Interviewer: The starting design is a 68-residue minibinder against a DMP19 C-terminal domain-containing protein from Hyphomicrobiaceae, named for a DNA mimic.

Target: MDLSRSDDLILDAAWRMSLNKLARDAKGRFSESRLAEEVSDAANTNEPYSTVLIVLSAQGIIDNGGLCAFLESDWPHSPPYDLFTVRCRKIGATASAQAITSAIDWLGLEEPHLEQAKRDALLDDFRDDETGTHLLHKLGASIYDDDVWQKLVDFIKDNSDYFDQQI

Starting binder: RLEELLEEYEEARERAEEYARDFVEDIEDYDPDLSDEEADALFRYVYKVYLLIYGMGVLREIREELRR

How does it sit?

Designer: Its first helix lies along the target's Asp12, Arg16 and Leu19. Its second crosses a largely nonpolar patch around the target's Ile61, Trp75 and Pro76, ending beside the charged Glu72 and Arg127. All structures and outcomes here are computed, so real binding may differ.

Interviewer: Binder Ile27 rests against target Asn20 and Ile167. Does Ile27Leu make a stronger partner?

Designer: Yes, a stronger one is predicted, and it becomes the parent. Leu27 only grazes target Asn20 and Arg24, but binder Tyr19 gains a hydrogen bond to target Arg16. Moving the side chain's branch away from the backbone may let the helix settle better.

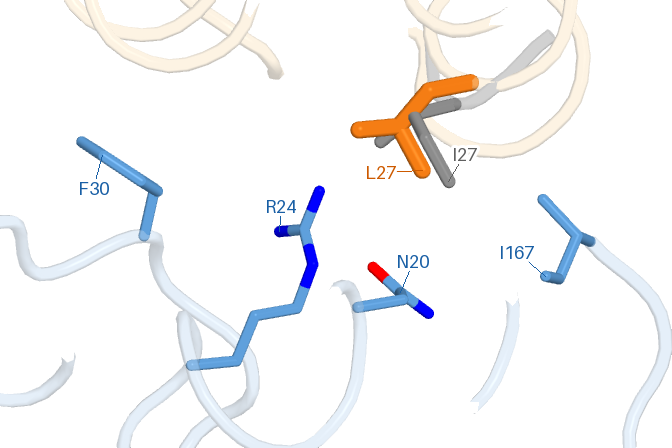
Ile27Leu near target Asn20, Arg24 and Ile167, with the old side chain gray, the new one orange and target residues blue. Each close-up shows one of several predicted models, with close polar atoms joined by dashes; the text goes by what most predictions agree on, which may be fewer bonds.

Interviewer: Binder Tyr19 hydrogen-bonds to target Asp12 and Arg16 and leans on Trp15. Does Tyr19Phe hurt binding?

Designer: Yes, predicted binding suffers badly. Phe19 keeps only target Trp15. The missing hydroxyl probably anchored the ring between those charged residues.

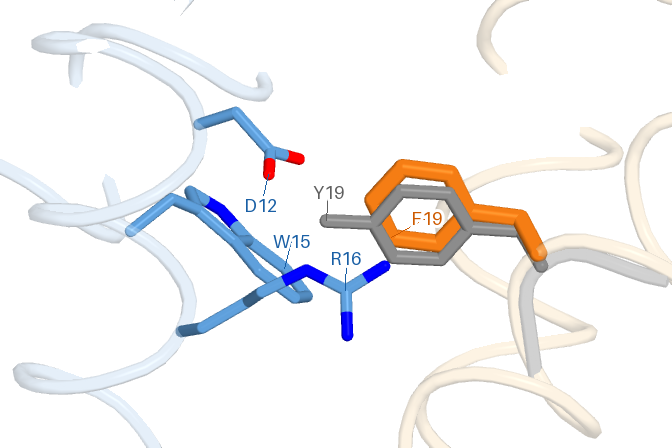
Tyr19Phe beside target Asp12, Trp15 and Arg16.

Interviewer: Binder Glu64 forms a salt bridge with target Arg127, while binder Arg67 touches target Asp124 and Arg127. Does Glu64Asp/Arg67Asn lose or gain affinity?

Designer: It loses much of its predicted affinity. Asp64 keeps the bridge but sits near the target's likewise negative Asp124, and Asn67 has no lasting contact. Repulsion or lost reach could be responsible.

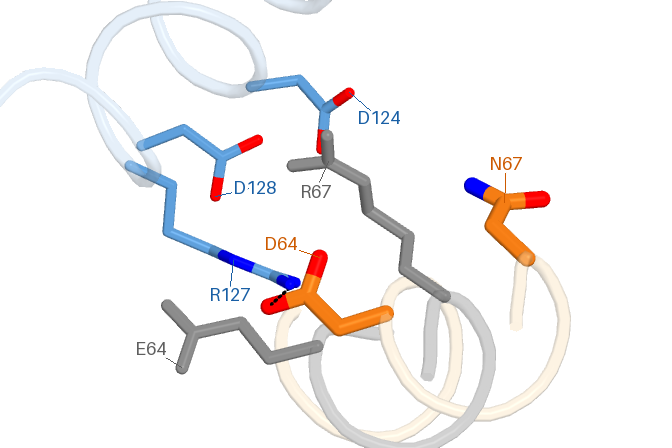
Glu64Asp/Arg67Asn near target Asp124, Arg127 and Asp128.

Interviewer: Binder Met56 lies against target Ala69, Glu72 and Ser73. How does Met56Tyr alter recognition?

Designer: Modelled recognition worsens sharply. The pose is too uncertain to assign contacts, but a rigid ring may not fit where a flexible chain did.

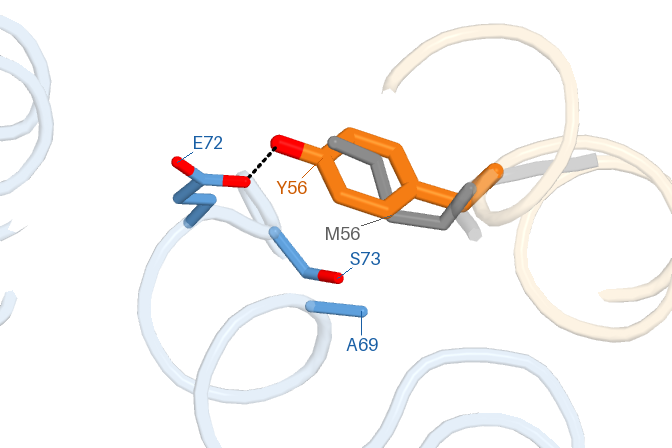
Met56Tyr with target Ala69, Glu72 and Ser73.

Interviewer: Binder Asp26 pairs with target Arg16, and binder Arg67 still meets target Asp124 and Arg127. Could Asp26His/Arg67Tyr weaken the interaction?

Designer: Yes, it is expected to weaken it greatly. His26 makes no stable contact, and Tyr67 just brushes target Arg127. Losing the salt bridge may matter, though binder Asp22 picks up target Arg16 and neither edit is isolated.

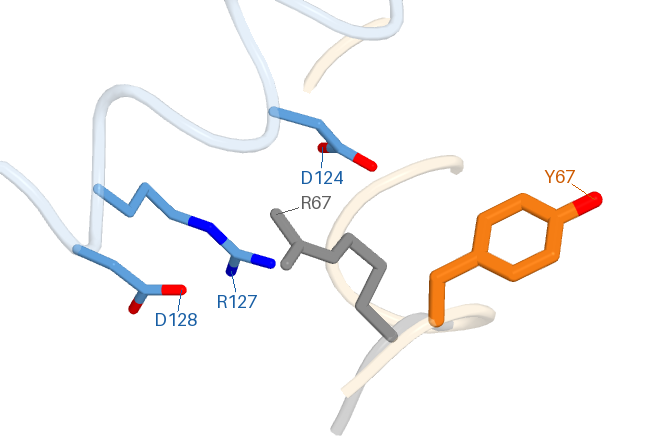
Arg67Tyr near target Asp124, Arg127 and Asp128.

Interviewer: Binder Phe23 covers target Arg16 and Leu19, while Leu34 in the binder's loop skims target Arg24 and Phe30. Is Phe23Val/Leu34Met a stronger partner than the parent?

Designer: Yes, it is predicted to be stronger, and both edits carry forward. Val23 keeps target Arg16, while Met34 has no consistent contact. Binder Asp22 now bridges to target Arg16, and binder Leu42 reaches target Leu19. Removing the ring may give them room, though either edit could contribute.

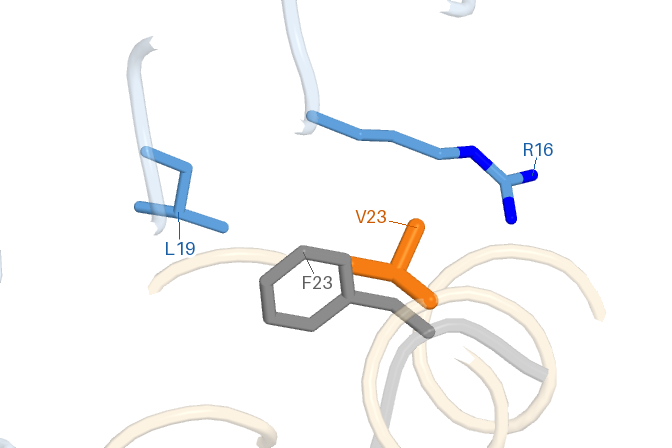
Phe23Val beside target Arg16 and Leu19.

Interviewer: Binder Tyr30 touches target Ile167, and binder Met56 contacts target Ala69, Glu72 and Ser73. Does Tyr30Leu/Met56Gln hurt binding?

Designer: No, it helps predicted binding and becomes the parent. Leu30 keeps target Ile167, Gln56 keeps target Ala69 and Ser73, and binder Leu27 gains target Leu19. Glutamine is slim like methionine and may suit this partly polar spot, but the credit can't be divided.

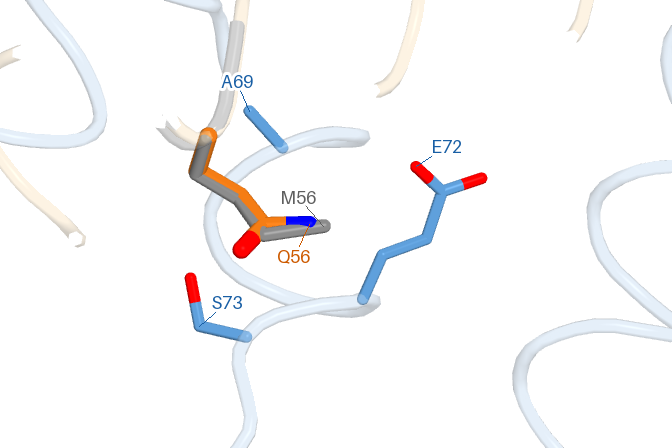
Met56Gln beside target Ala69, Glu72 and Ser73.

Interviewer: Binder Arg63 makes a salt bridge with target Glu72. Does Arg63Lys lose or gain affinity?

Designer: Essentially neither, by prediction, so the parent stays. Lys63 makes the same bridge, suggesting that either positive side chain serves.

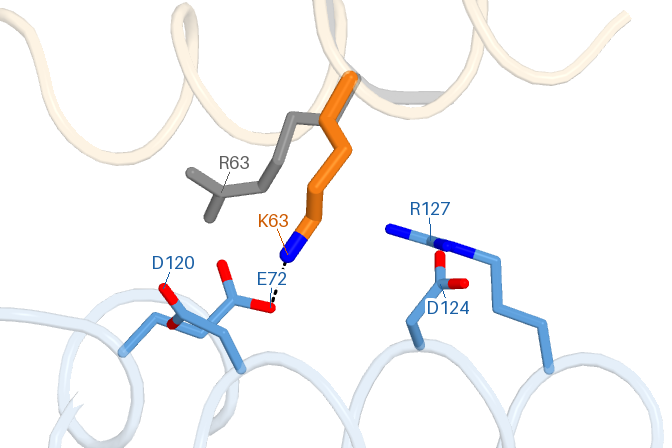
Arg63Lys near target Glu72, Asp120 and Asp124.

Interviewer: Binder Ile53 sits on target Gly60 and Ile61, with a backbone hydrogen bond to Asn64. What does Ile53Thr do to recognition?

Designer: Predicted recognition becomes much worse. Thr53 retains only target Gly60. A smaller, polar side chain probably covers this nonpolar surface poorly.

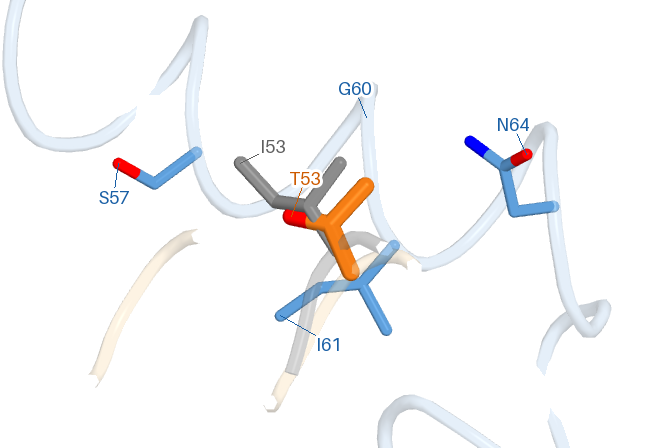
Ile53Thr with target Gly60, Ile61 and Asn64.

Interviewer: Binder Arg13 has no regular target contact, while binder Ala41 nestles against target Phe30 and Glu32. Could Arg13Val/Ala41Val weaken the interaction?

Designer: Yes, severely, in the prediction. Val13 stays clear, Val41 contacts target Leu35 instead, and binder Arg44 loses its salt bridge to target Glu32. Extra bulk at 41 may displace the helix, while valine at 13 could destabilize the binder itself.

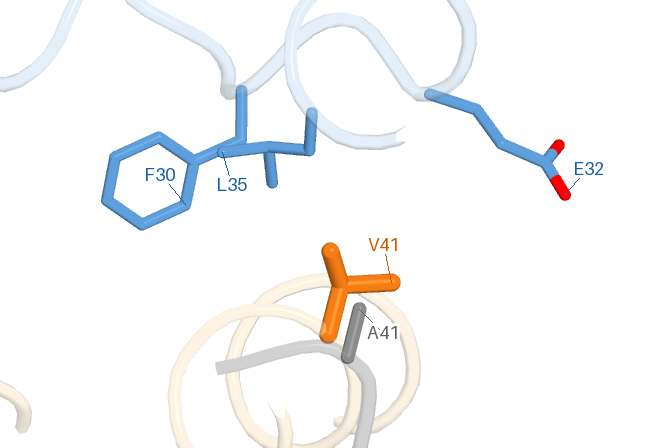
Ala41Val beside target Phe30, Glu32 and Leu35.

Interviewer: Binder Met34 now grazes target Arg24, and binder Leu42 contacts target Leu19 and Phe30. Does Met34Leu/Leu42Ile give a stronger partner?

Designer: No, a weaker one is predicted. Leu34 remains marginal, while Ile42 and binder Leu27 both lose target Leu19. Leucine's shape at 42 may reach that residue better, though the loop edit could also count.

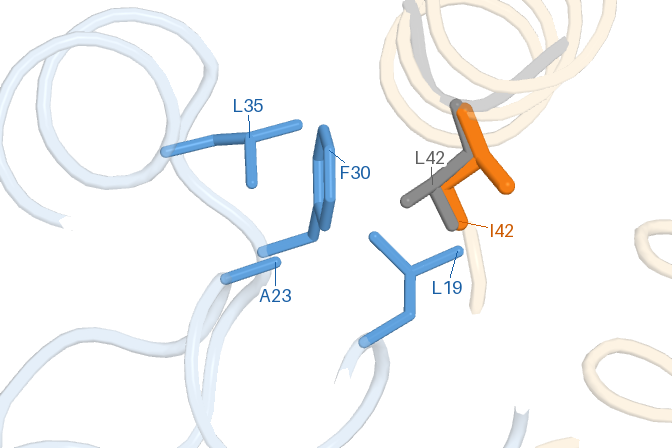
Leu42Ile near target Leu19, Phe30 and Leu35.

Interviewer: Binder Arg44 pairs with target Glu32, and binder Gln56 touches target Ala69 and Ser73. Does Arg44Lys/Gln56Arg hurt binding?

Designer: Yes, modelled binding suffers greatly. No reliable pose emerges, so contacts can't explain it. Arginine might be too large at 56, as tyrosine seemed to be, but Lys44 could share the blame.

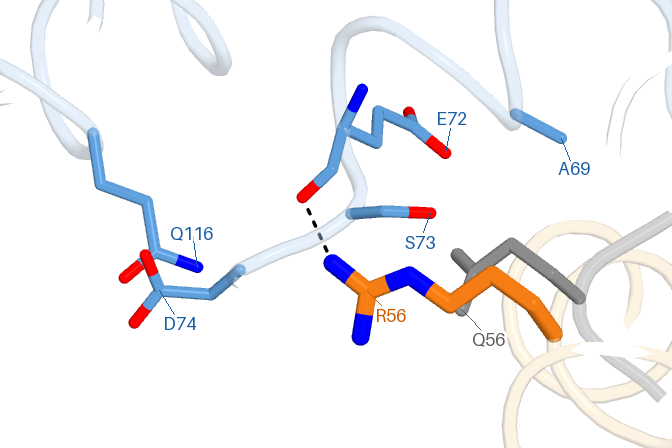
Gln56Arg with target Ala69, Glu72 and Ser73.

Interviewer: Back to binder Ala41, against target Phe30 and Glu32. Does Ala41Val alone lose or gain affinity?

Designer: It loses predicted affinity, though less than with Arg13Val. Val41 gives up target Phe30, and binder Val49 loses target Pro76. Even two extra methyl groups seem to disturb the fit.

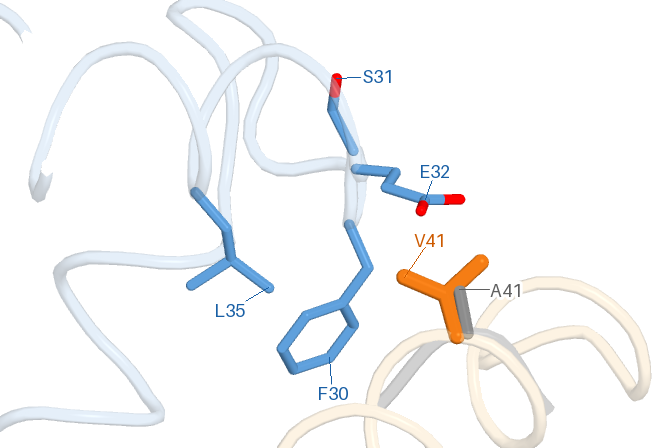
Ala41Val near target Phe30, Ser31 and Glu32.

Interviewer: Binder Leu6 lies outside the interface, and binder Val49 touches target Pro76. How does Leu6Ile/Val49Ile affect recognition?

Designer: Predicted recognition is about unchanged, and the parent stays. Ile6 remains clear, Ile49 adds target Trp75, and binder Arg63 gains a bridge to target Asp124. There seems to be room at 49, but added contacts needn't improve a design.

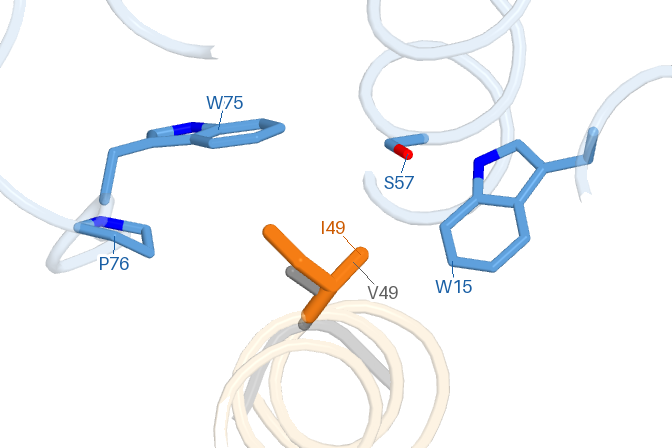
Val49Ile beside target Trp75 and Pro76.

Interviewer: Binder Asp26 bridges to target Arg16, and binder Gln56 meets target Ala69 and Ser73. Could Asp26Arg/Gln56Ile weaken the interaction?

Designer: Yes, a large weakening is expected. Arg26 puts a positive charge beside target Arg16, and Ile56 trades target Ser73 for Asn64. Both repulsion and branching are plausible causes.

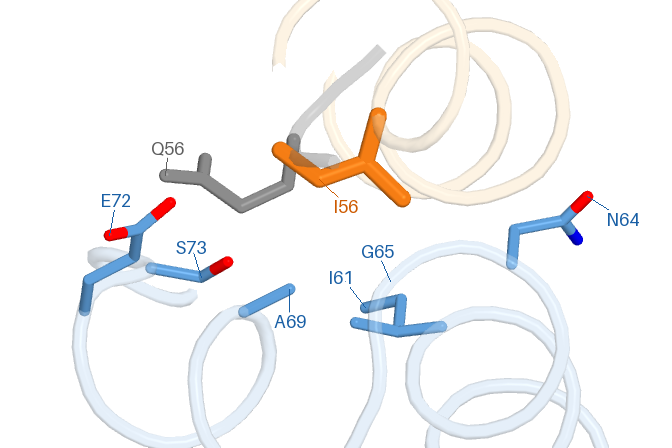
Gln56Ile with target Asn64, Ala69 and Ser73.

Interviewer: Binder Leu42 contacts target Leu19 and Phe30, and binder Val49 rests on target Pro76. Is Leu42Gly/Val49Leu a stronger partner?

Designer: No, a far weaker one in the model. Leu49 adds target Trp15, Ser57 and Trp75, but Gly42 scarcely reaches target Phe30, and binder Tyr45 loses target Val39 and Leu53. Glycine probably leaves a gap and loosens the helix, though Leu49 might also crowd its neighbours.

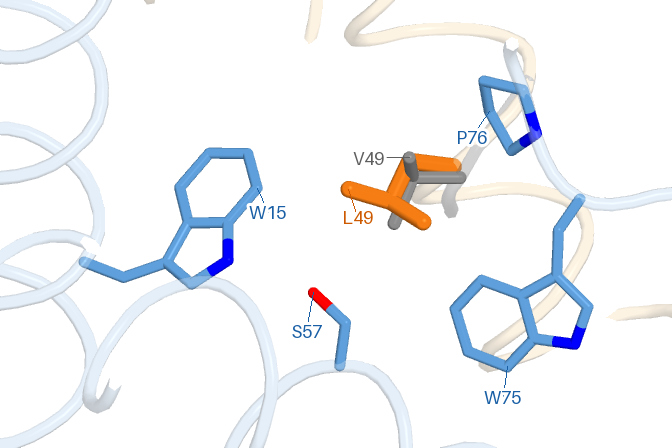
Val49Leu among target Trp15, Ser57, Trp75 and Pro76.

Interviewer: Binder Leu52 fits against target Ile61, Ser73 and Trp75, with binder Gln56 on target Ala69 and Ser73. Does Leu52Ala/Gln56Glu hurt binding?

Designer: Yes, predicted binding suffers. Ala52 keeps only target Ile61, and Glu56 brings a negative charge near target Glu72. Lost packing, repulsion or both could explain it.

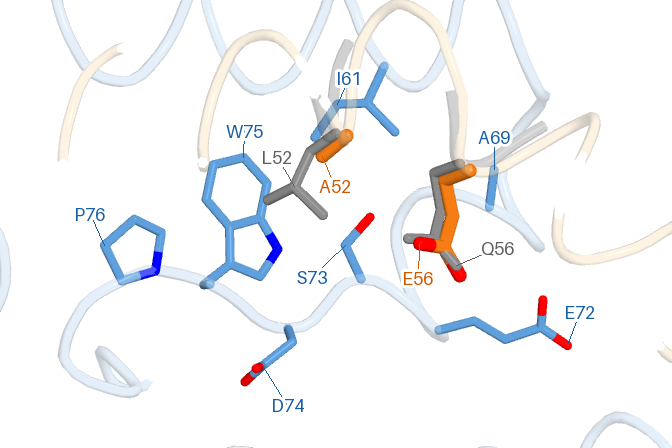
Leu52Ala/Gln56Glu near target Ile61, Glu72, Ser73 and Trp75.

Interviewer: Binder Lys48 lies on target Pro76, and binder Leu52 on target Ile61, Ser73 and Trp75. Does Lys48Glu/Leu52Phe lose or gain affinity?

Designer: Predicted affinity falls steeply. Glu48 keeps target Pro76, and Phe52 keeps leucine's contacts while adding target Asp74, so the contacts offer little explanation. The ring may be too bulky, or glutamate unwelcome near that aspartate.

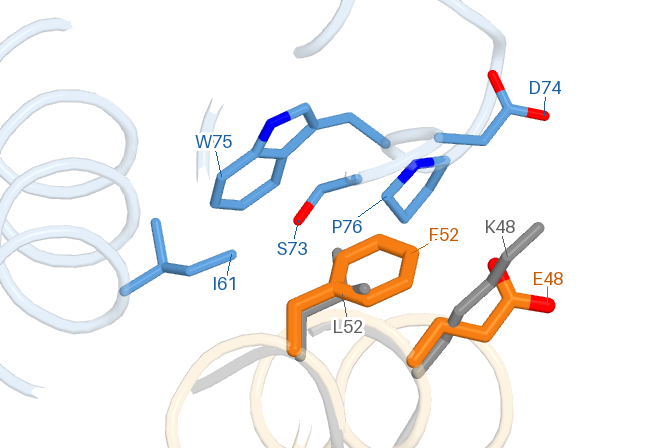
Lys48Glu/Leu52Phe beside target Ile61, Asp74, Trp75 and Pro76.

Interviewer: Which design is best overall?

Designer: The one carrying Phe23Val/Ile27Leu/Tyr30Leu/Leu34Met/Met56Gln. It is predicted to bind far better than the start, with a confidently modelled interface.

Final binder: RLEELLEEYEEARERAEEYARDVVEDLEDLDPDMSDEEADALFRYVYKVYLLIYGQGVLREIREELRR

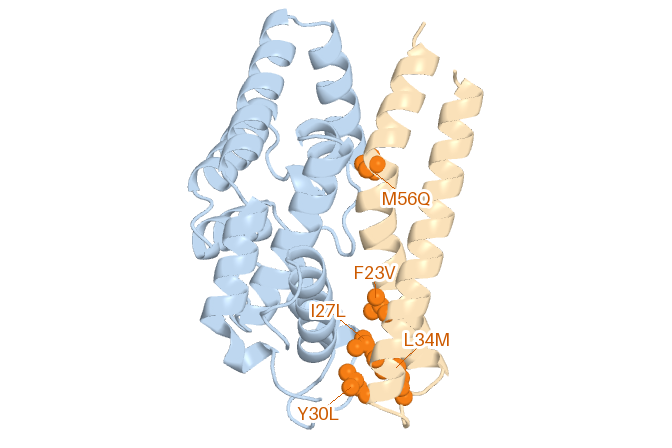
The final complex, with the target pale blue, the binder pale orange and side chains that differ from the start as orange spheres.

Interviewer: What does this target want from a binder?

Designer: The predictions favor closely fitted nonpolar packing with polar anchors around it. Single edits give the clearest evidence: binder Tyr19 for its hydroxyl near target Asp12, Leu27 over isoleucine, a small Ala41 beside target Phe30, and hydrophobic Ile53 over target Gly60 and Ile61.

Paired edits suggest keeping leucine at binder positions 42 and 52, with aliphatic residues at 23 and 30 and a slim, neutral chain such as glutamine at 56. Binder Tyr45, never varied, spans target Leu19, Leu35 and Pro76. For charge, the predictions favor the binder's Asp26 facing target Arg16, Glu64 facing target Arg127, and arginine or lysine at 63 facing target Glu72.

They disfavor extra bulk at binder positions 41 and 56, shrinking the central hydrophobic side chains, and introducing like charges near the target's Arg16, Glu72 or Asp124.